A phenylalanine on a β-strand, beside a helix bearing methionines, marks the binding site on this target, the ubiquitin-conjugating enzyme E2 C. The binder is a nanobody, and both chains are numbered sequentially, with no antibody numbering scheme. All structures and binding effects here are computed from models of the interface, and none is measured.

Target sequence: MASQNRDPAAASVAAARKGAEPSRGAARGPVGKRLQQELMTLVMSGDKGISAFPESDNLFKWVGTIHGAAGTVYEDLRYKLSLEFPSGYPYNAPTVKFLTPCYHPNVDTQGNICLDILKNKWSALYDVRTILLSIQSLLGEPNTDSPLNTHAAELWKNPTAFKKYLQETYSKQVSSQDP

Starting nanobody: QVQLVESGGGLVQAGGSLRLSCAVSGRTDGLAYMGWFRQAPGKEREFVAGIFWRSGSPYVADSAKGRFTISRDNAKNSVYLQMDSLKPEDTALYYCAAIDKRRTSSGRSYKDLVYWGQGTQVTVSS

Co-folded model of the target and the binder:
């Protein structure tokens, strides 16, 4: 019974149906119940530097927050993300993007994130907590071999210069939006 | 900024009912969600029921489904947990909790976003 987290046939059917965002009535169905349980997992776990909450009480669209971990160049920086859950969740991965501009080797200027668990290594056993922790970890440990932002990947080789540029771009792009 | 005061706990026989109340004071315009959690001695705190503040959409944990009902009264700024068909395993300290979305801009975790009440004891005797 170890095949439950990645049934290709179920994923194929779910993918064919993911073109429509679920209505509020669907919040009482299995996907909505699962997402409510994931919210409570976040509330109860208390993991440092992450949180997320449904936007406008819509369980299928959340705003997440990640603080950069202590000891990384992202320390004290704060990022908002959007998480959009398809009707085929959890067999289909959510769409996760940075809303706060993020200078990082694996993040592009539109906020798209290159992270395998959001794409071809997605598992139905993953949840919002896992996603946020994984992205927080990615901030401090980028994959510089296949970057979305080659400027950031090259500058990563010089941590002092990276931190200076990161702080300057964050100040210009972000600080006026969040007190 | 938000303060929560629980009431309505007590001693009740198995099969009985109790109604818990949580009075909400302070600024409620950032309030997004309220819930009831419980903690039995030696156990971790667990979710019981919650309600989205704006929509009033309720959610009840599987262990309490069909027995507990959560509701809110906007006029009294209160959230209620109606507990029916109580069992000895429902014995716990019950906490009201609120999530304030204005704190999400400064919070590092849910510990920073959640206001907790002091708790009200529910004891179900056999």
């Amino acid at each position: 019974m170890a095949s439950q987290n990645r049934d290709p046939a179920a994923a194929s059917v779910a993918a064919a149906r993911k073109g429509a965002e679920p209505s509020r009535g669907a919040a009482r169905g299995p996907v909505g119940k699962r997402l409510q349980q994931e919210l409570m997992t976040l509330v109860m776990s208390g993991d440092k530097g992450i949180s997320a909450f449904p936007e406008s009480d819509n369980l299928f669209k959340w705003v997440g927050t990640i603080h950069g971990a202590a000891g990384t160049v992202y320390e004290d920086l704060r990022y908002k993300l959007s998480l959009e859950f398809p009707s085929g969740y959890p067999y289909n991965a959510p769409t996760v993007k940075f809303l706060t501009p993020c200078y990082h080797p694996n993040v592009d200027t539109q906020g798209n994130i290159c992270l395998d668990i959001l794409k071809n290594k997605w598992s139905a056993l993953y949840d919002v907590r896992t996603i946020l922790l994984s992205i927080q970890s990615l901030l401090g440990e980028p994959n510089t071999d296949s970057p979305l932002n080659t400027h950031a990947a090259e500058l990563w080789k010089n941590p002092t210069a990276f931190k200076k540029y990161l702080q300057e771009t964050y100040s210009k792009q972000v600080s006026s939006q969040d007190p | 900024q938000v303060q929560l005061v629980e009431s309505g706990g007590g001693l009740v026989q198995a099969g009985g009912s109790l109604r818990l109340s949580c009075a909400v004071s302070g600024r409620t315009d950032g309030l997004a969600y309220m819930g009831w959690f419980r903690q039995a001695p030696g156990k971790e705190r667990e979710f019981v029921a919650g309600i989205f503040w704006r929509s009033g959409s309720p959610y009840v944990a599987d262990s309490a489904k069909g027995r507990f009902t959560i509701s809110r009264d906007n006029a009294k700024n209160s959230v209620y947990l109606q507990m029916d068909s109580l069992k000895p395993e429902d014995t716990a300290l019950y906490y009201c909790a609120a999530i304030d979305k204005r704190r999400t801009s400064s919070g590092r975790s849910y510990k920073d976003l959640v206001y907790w009440g002091q708790g009200t004891q529910v004891t179900v005797s056999s």

That phenylalanine is the target's F53, which the nanobody surrounds with A32 and Y33 of CDR1, F52 of CDR2, and I99 and K101 of CDR3. Each mutant is made from the best design so far, initially this starting sequence.

With R54A+S55D+R108Y, is predicted binding tightened or loosened? Loosened, by the look of it. In CDR2, S55 hydrogen bonds to the target's D57, whereas aspartate, perhaps repelled by the like charge, makes a backbone bond to the target's R28 instead. In CDR3, tyrosine keeps R108's contact with the target's H67 but gives up its salt bridge to D76 and backbone bonds to G49 and I50. Either loss could matter.

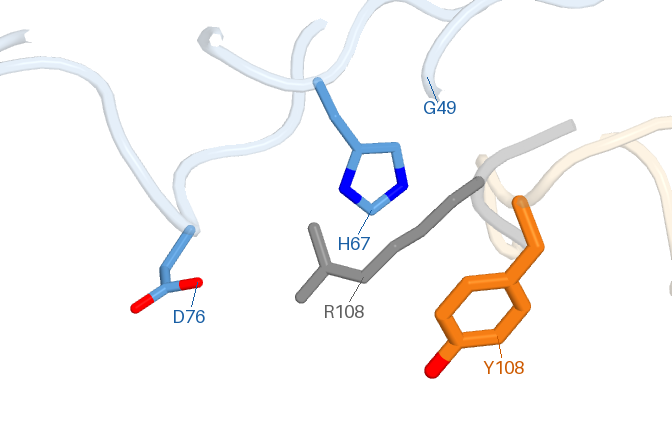
R108Y near the target's G49, H67 and D76, with the old side chain gray, the new one orange and target residues blue. Throughout, dashed lines are the polar contacts of just the one model drawn; the discussion ignores those that don't recur across predictions.

Would Y59F+S106P+G107S leave the nanobody binding any differently? No, the prediction is essentially unchanged, and the starting design stays. Phenylalanine at CDR2 position 59 lies against the target's Q36 and L59 just as tyrosine does, suggesting that the ring matters more than the hydroxyl. CDR3 loses backbone bonds to the target's H67 and R78 at no evident net cost.

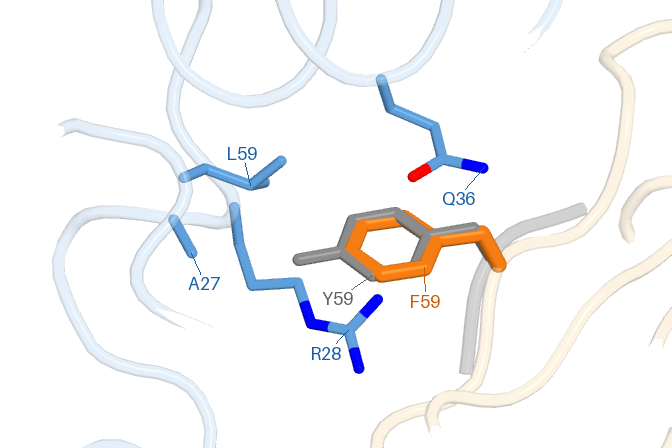
Y59F with the target's A27, R28, Q36 and L59.

Is Y33V+S105Y+S106E a predicted upgrade? No, it's a steep downgrade, and the model cannot place the nanobody reliably. Y33 normally hydrogen bonds to the target's Q36 and covers M40 and F53. Valine has neither the reach nor the hydroxyl for that, although the two CDR3 substitutions may share the blame.

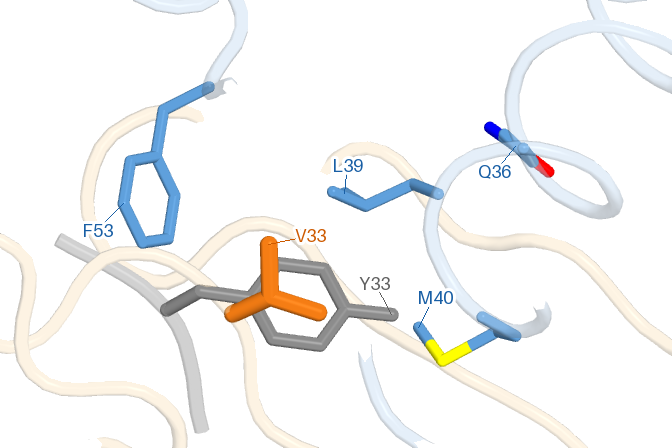
Y33V with the target's Q36, L39, M40 and F53.

Is the A32G+S55L+S105G mutant expected to be a stronger or weaker binder? Neither, it's about on par and is not adopted. Glycine at 32 only grazes the target's F53, and leucine at 55 trades the hydrogen bonds to the target's D57 for contact with R24. The nanobody's R54 now leans on D57, and the backbone at 105 bonds to the target's T65 instead of R78. The gains may offset the losses.

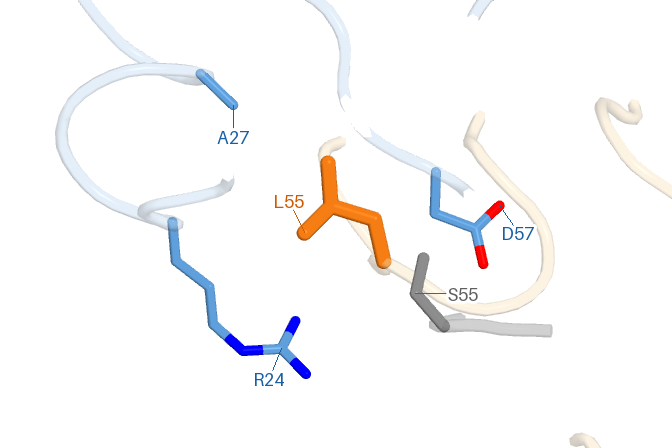
S55L with the target's R24, A27 and D57.

Does the F52Y+S109I mutant bind less or more avidly in the model? Much less avidly, with no trustworthy binding geometry. The nanobody's F52 nestles among the target's L39, F53, P54, D57 and L59, a largely nonpolar pocket that may not accommodate an added hydroxyl. S109 in CDR3 only skims the target, but its replacement cannot be ruled out as a cause.

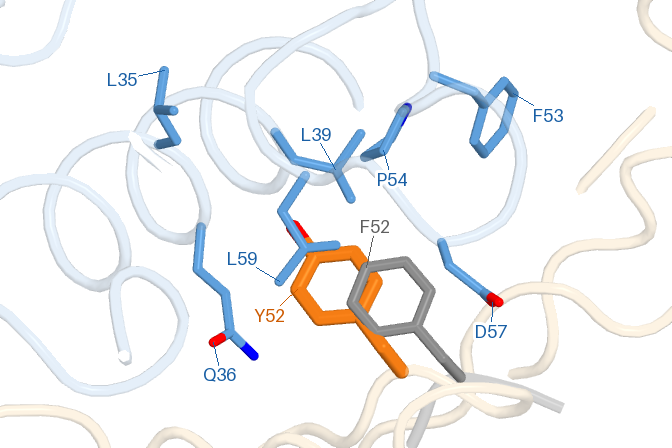
F52Y among the target's L39, F53, P54, D57 and L59.

Is I99L+R108K a predicted improvement? No, it's a step backward. I99 rests on the target's F53, while its isomer leucine merely brushes V43, and the nanobody's F52 also loses touch with F53. Lysine at 108 keeps the salt bridge to the target's D76 but loses H67 and I50. Even conservative substitutions can apparently spoil a fit.

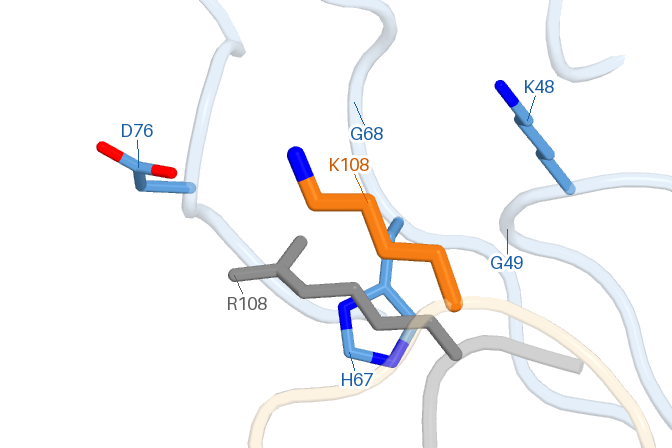
R108K with the target's G49, H67 and D76.

With A32S+S55N+S109Y, is computed binding tightened or loosened? Loosened, it appears. Serine at 32 still meets the target's F53, but asparagine at 55 touches the target's D57 without hydrogen bonding. Tyrosine at 109 reaches the target's K48, while the neighboring R108 lets go of the target's I50 and H67. The new contact seems not to repay the losses.

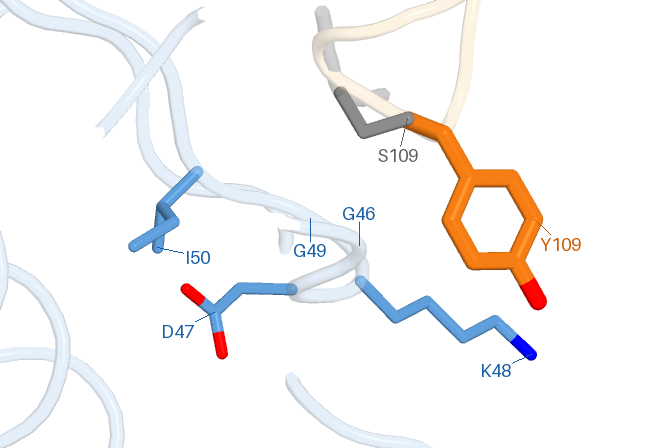
S109Y alongside the target's stretch from G46 to I50.

Would K101L+S109D+K111V change how the nanobody binds? Yes, it is predicted to bind more strongly, and this becomes the best design so far. All three substitutions are in CDR3. Leucine keeps position 101 on the target's F53 without putting a charge beside the ring, valine at 111 settles on the target's S51, and aspartate at 109 makes little contact. The nanobody shifts, giving up R108's backbone bonds and bringing I99 and framework W116 onto the target's V43. Better nonpolar packing is a plausible reason, though no single substitution can be credited.

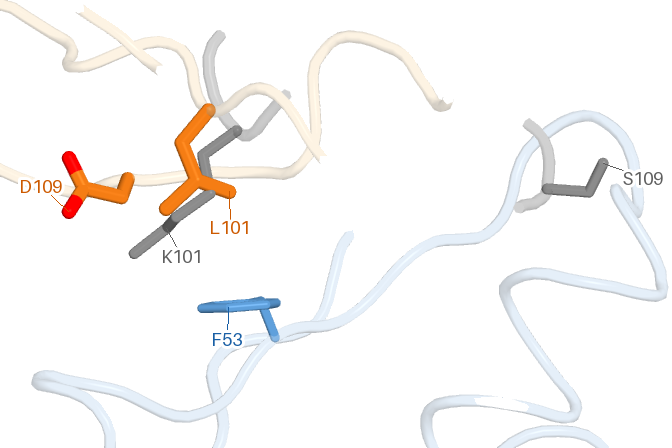
S109D and K101L with the target's F53, the old binder overlaid on the new pose.

Is S55A+L101H+S105V an upgrade in predicted binding? No, it's a large downgrade. Alanine at 55 loses the hydrogen bonds to the target's D57, and valine at 105 loses the one that serine now makes to the target's D178. Histidine at 101 still touches the target's F53 but is more polar than leucine. The nanobody moves and W116 leaves the target's V43, and a new salt bridge from D109 to the target's R78 evidently does not compensate.

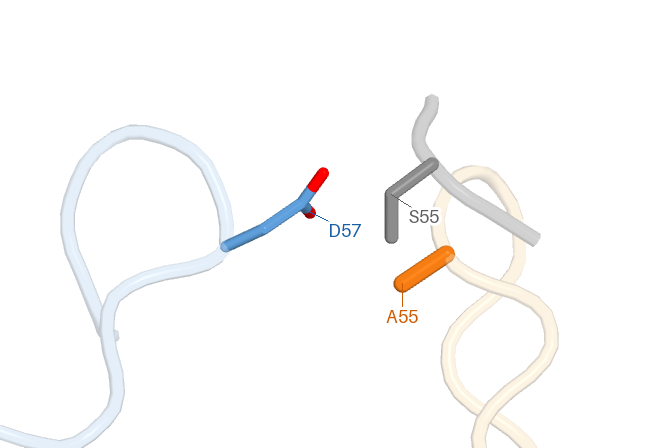
S55A beside the target's D57.

Is the Y33S+S105P+V114I mutant modelled as a stronger or weaker binder? Far weaker, with no convincing complex. Serine at 33 is too small to span the target's Q36, M40 and F53, and proline removes the hydroxyl at 105. V114 in CDR3 has little contact to lose. Loss of the tyrosine is again a likely cause, but position 105 changes in both mutants that lack it.

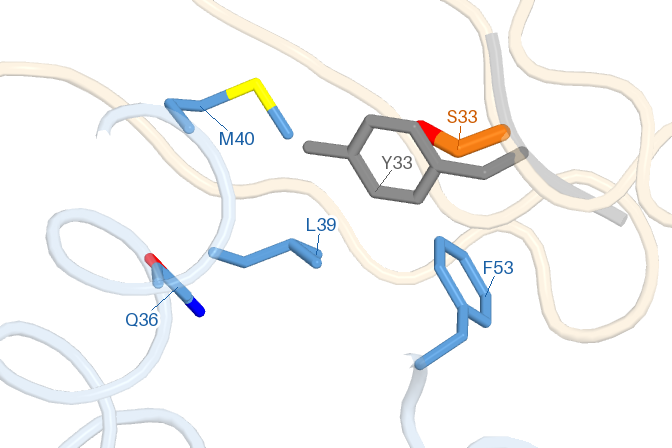
Y33S with the target's Q36, L39, M40 and F53.

Is the R108I+V111I mutant expected to bind less or more avidly? More avidly, so both substitutions carry forward. Since the shift, R108 only skirts the target, whereas isoleucine there makes a backbone hydrogen bond to the target's K80. The larger side chain at 111 moves from the target's S51 onto H67 and R78. Either change could seat CDR3 better on the strands.

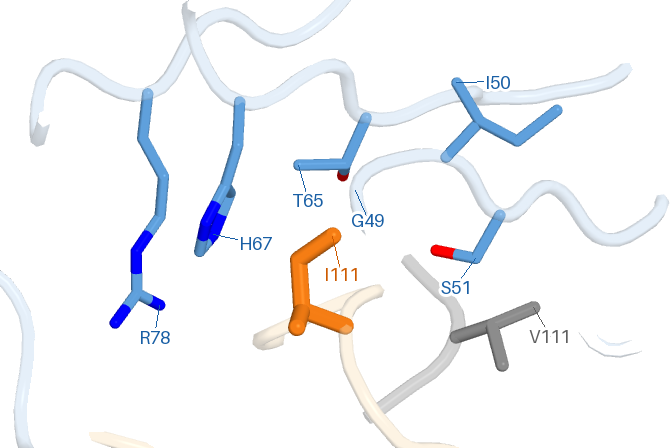
V111I with the target's S51, T65, H67 and R78, the old binder overlaid on the new pose.

Is D100F+I108R an improvement in computed binding? No, it's a step backward. Neither aspartate nor phenylalanine at CDR3 position 100 keeps in contact with the target. Arginine at 108 loses the backbone bond to the target's K80, which may explain the decline, even though the nanobody's Y110 gains contact with that lysine.

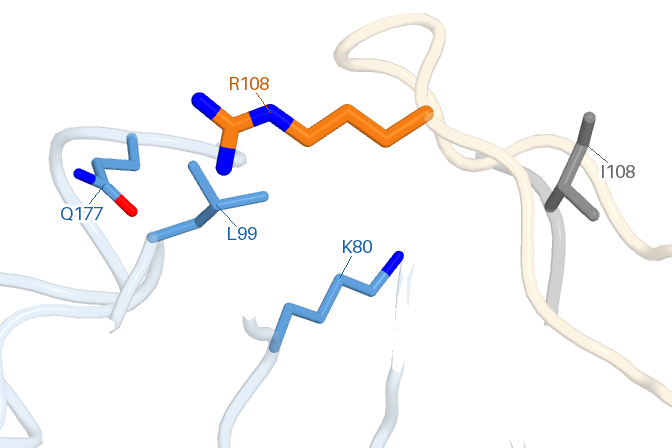
I108R with the target's K80, L99 and Q177, the old binder overlaid on the new pose.

With P58A+I111V, is predicted binding tightened or loosened? Seemingly neither, so the best design so far stays. Alanine at CDR2 position 58 preserves the backbone bond to the target's R28. Valine at 111 keeps the target's H67 but drops R78, suggesting that isoleucine's extra methyl adds little here.

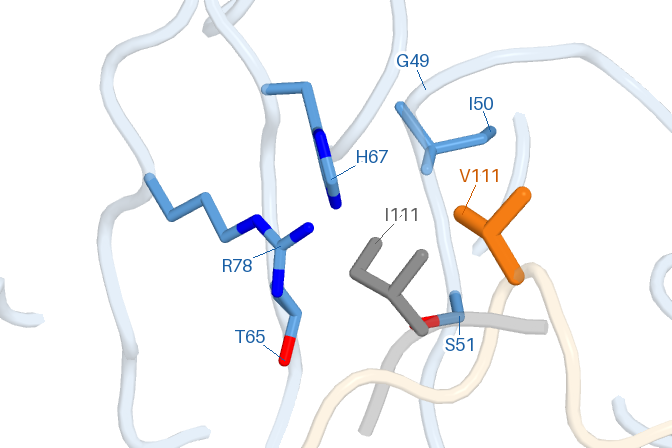
I111V with the target's S51, T65, H67 and R78.

Would S55F+Y59T leave the nanobody binding any differently? Yes, much more weakly, the model predicts. Phenylalanine at 55 touches the target's D57 without serine's hydrogen bonds. Threonine at 59 bonds to the target's Q36 but loses tyrosine's contacts with the target's L59 and A27. The nanobody shifts and Y33 loses its own bond to Q36, so the disturbance seems to spread beyond CDR2.

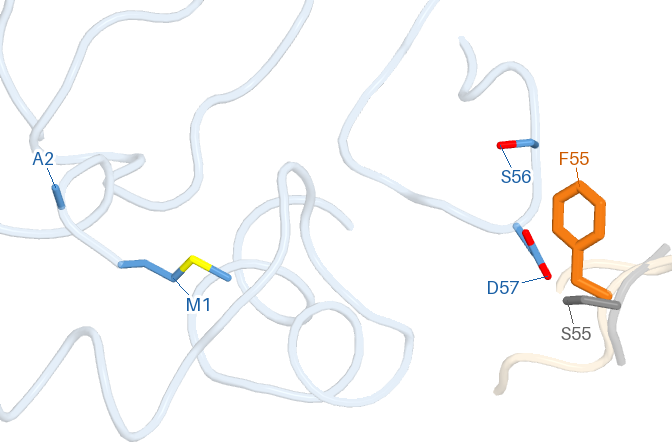
S55F with the target's S56 and D57.

Is R54Y+S57Y+I108W a predicted upgrade? No, it's a sharp downgrade. In CDR2, tyrosine at 54 adds little, while tyrosine at 57 lies against the target's A27 and R28 and hydrogen bonds to the latter. However, the nanobody's P58 loses its bond to R28, tryptophan at 108 loses the bond to the target's K80, and W116 leaves the target's V43. New contacts at the rim apparently do not make up for these.

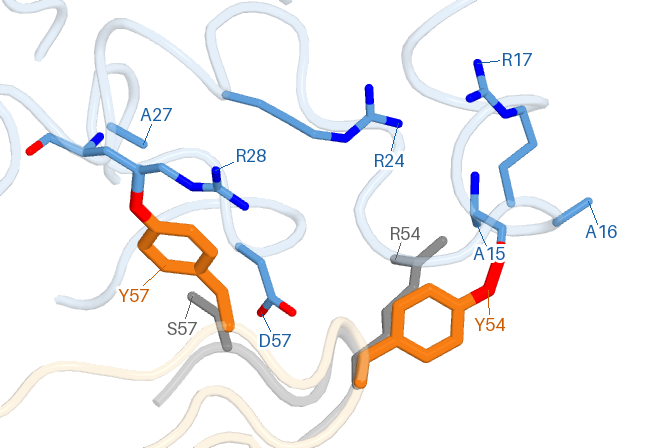
S57Y and R54Y with the target's R24, A27, R28 and D57.

Is the D100F+I108R+I111V mutant a stronger or weaker binder by prediction? Stronger, and it takes over as the best design so far. The nanobody shifts, and valine at 111 moves onto the target's S51 and A52. Arginine at 108 keeps the backbone bond to the target's K80, lies against L99 and forms a salt bridge with E55, despite the like charge of K61 nearby. Since D100F+I108R alone fares worse, the smaller residue at 111 seems to permit this arrangement. The mutant also differs from the earlier K101L+S109D+K111V design only by D100F, which has no stable target contact, so any benefit from it is presumably indirect.

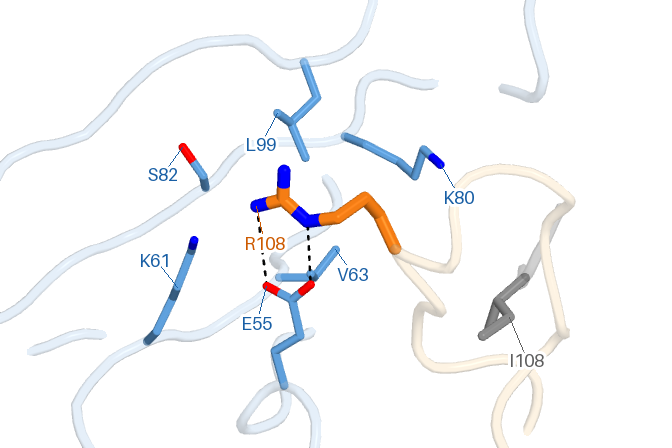
I108R with the target's E55, K61, K80 and L99, the old binder overlaid on the new pose.

Does the A32Y+G107Y+Y110E mutant bind less or more avidly in the model? Far less avidly, and its placement is unreliable. Y110 in CDR3 lies on the target's T65 and K80 and hydrogen bonds to R78, and glutamate removes that ring despite suiting the nearby positive charges. Tyrosines replacing the small A32 and G107 could also crowd the interface.

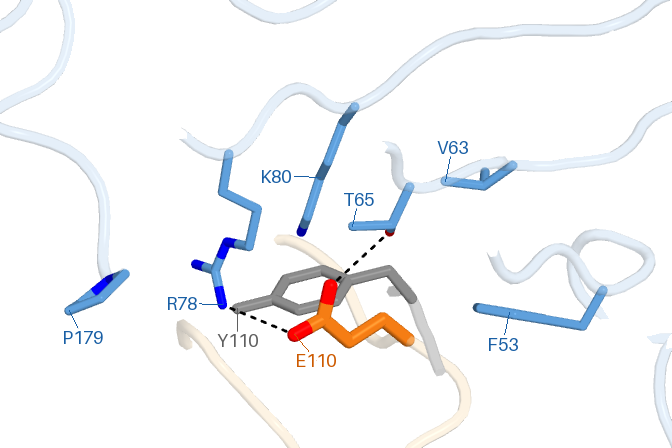
Y110E with the target's F53, T65, R78 and K80.

Is T104S+S106A+D109L an expected improvement for binding? No, it's a long step backward. Serine at CDR3 position 104 loses threonine's close contact with the target's D178, while positions 106 and 109 hardly engage the target before or after. Farther off, F52 loses the target's L39 and P54, and S55 loses its backbone bond to the target's D57. The local contacts do not explain so large an effect.

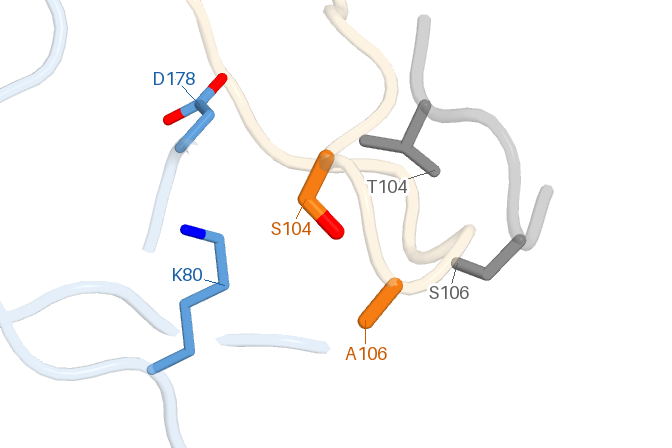
T104S and S106A with the target's K80 and D178, the old binder overlaid on the new pose.

The best design overall carries D100F+K101L+S109D+K111V relative to the start. It is predicted to bind far better, with a confidently modelled interface.

Final nanobody: QVQLVESGGGLVQAGGSLRLSCAVSGRTDGLAYMGWFRQAPGKEREFVAGIFWRSGSPYVADSAKGRFTISRDNAKNSVYLQMDSLKPEDTALYYCAAIFLRRTSSGRDYVDLVYWGQGTQVTVSS

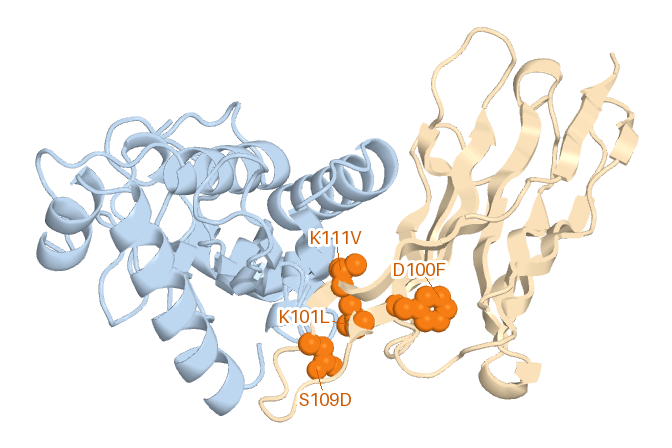
The final complex, with the target pale blue, the nanobody pale orange and side chains that differ from the start as orange spheres.

The predictions favor a nonpolar enclosure for the target's F53, built from a small A32, aromatic Y33 and F52, and aliphatic I99 and L101. The framework's F37, F47 and W116 cover the target's helical M40, M44 and V43, and position 59 suits an aromatic ring. At the polar edges, the favored design has S55 on the target's D57, T104 and S105 on D178, Y110 beside R78 and K80, and R108 on E55, supported by a compact V111 and by F100 outside the interface.

The predictions argue against shrinking Y33, adding a hydroxyl to F52, removing the ring at 59 or 110, and crowding the rim with large aromatics, though each was tried only alongside other substitutions. Above all, they favor preserving the packing around the target's F53 and judging CDR3 substitutions in combination.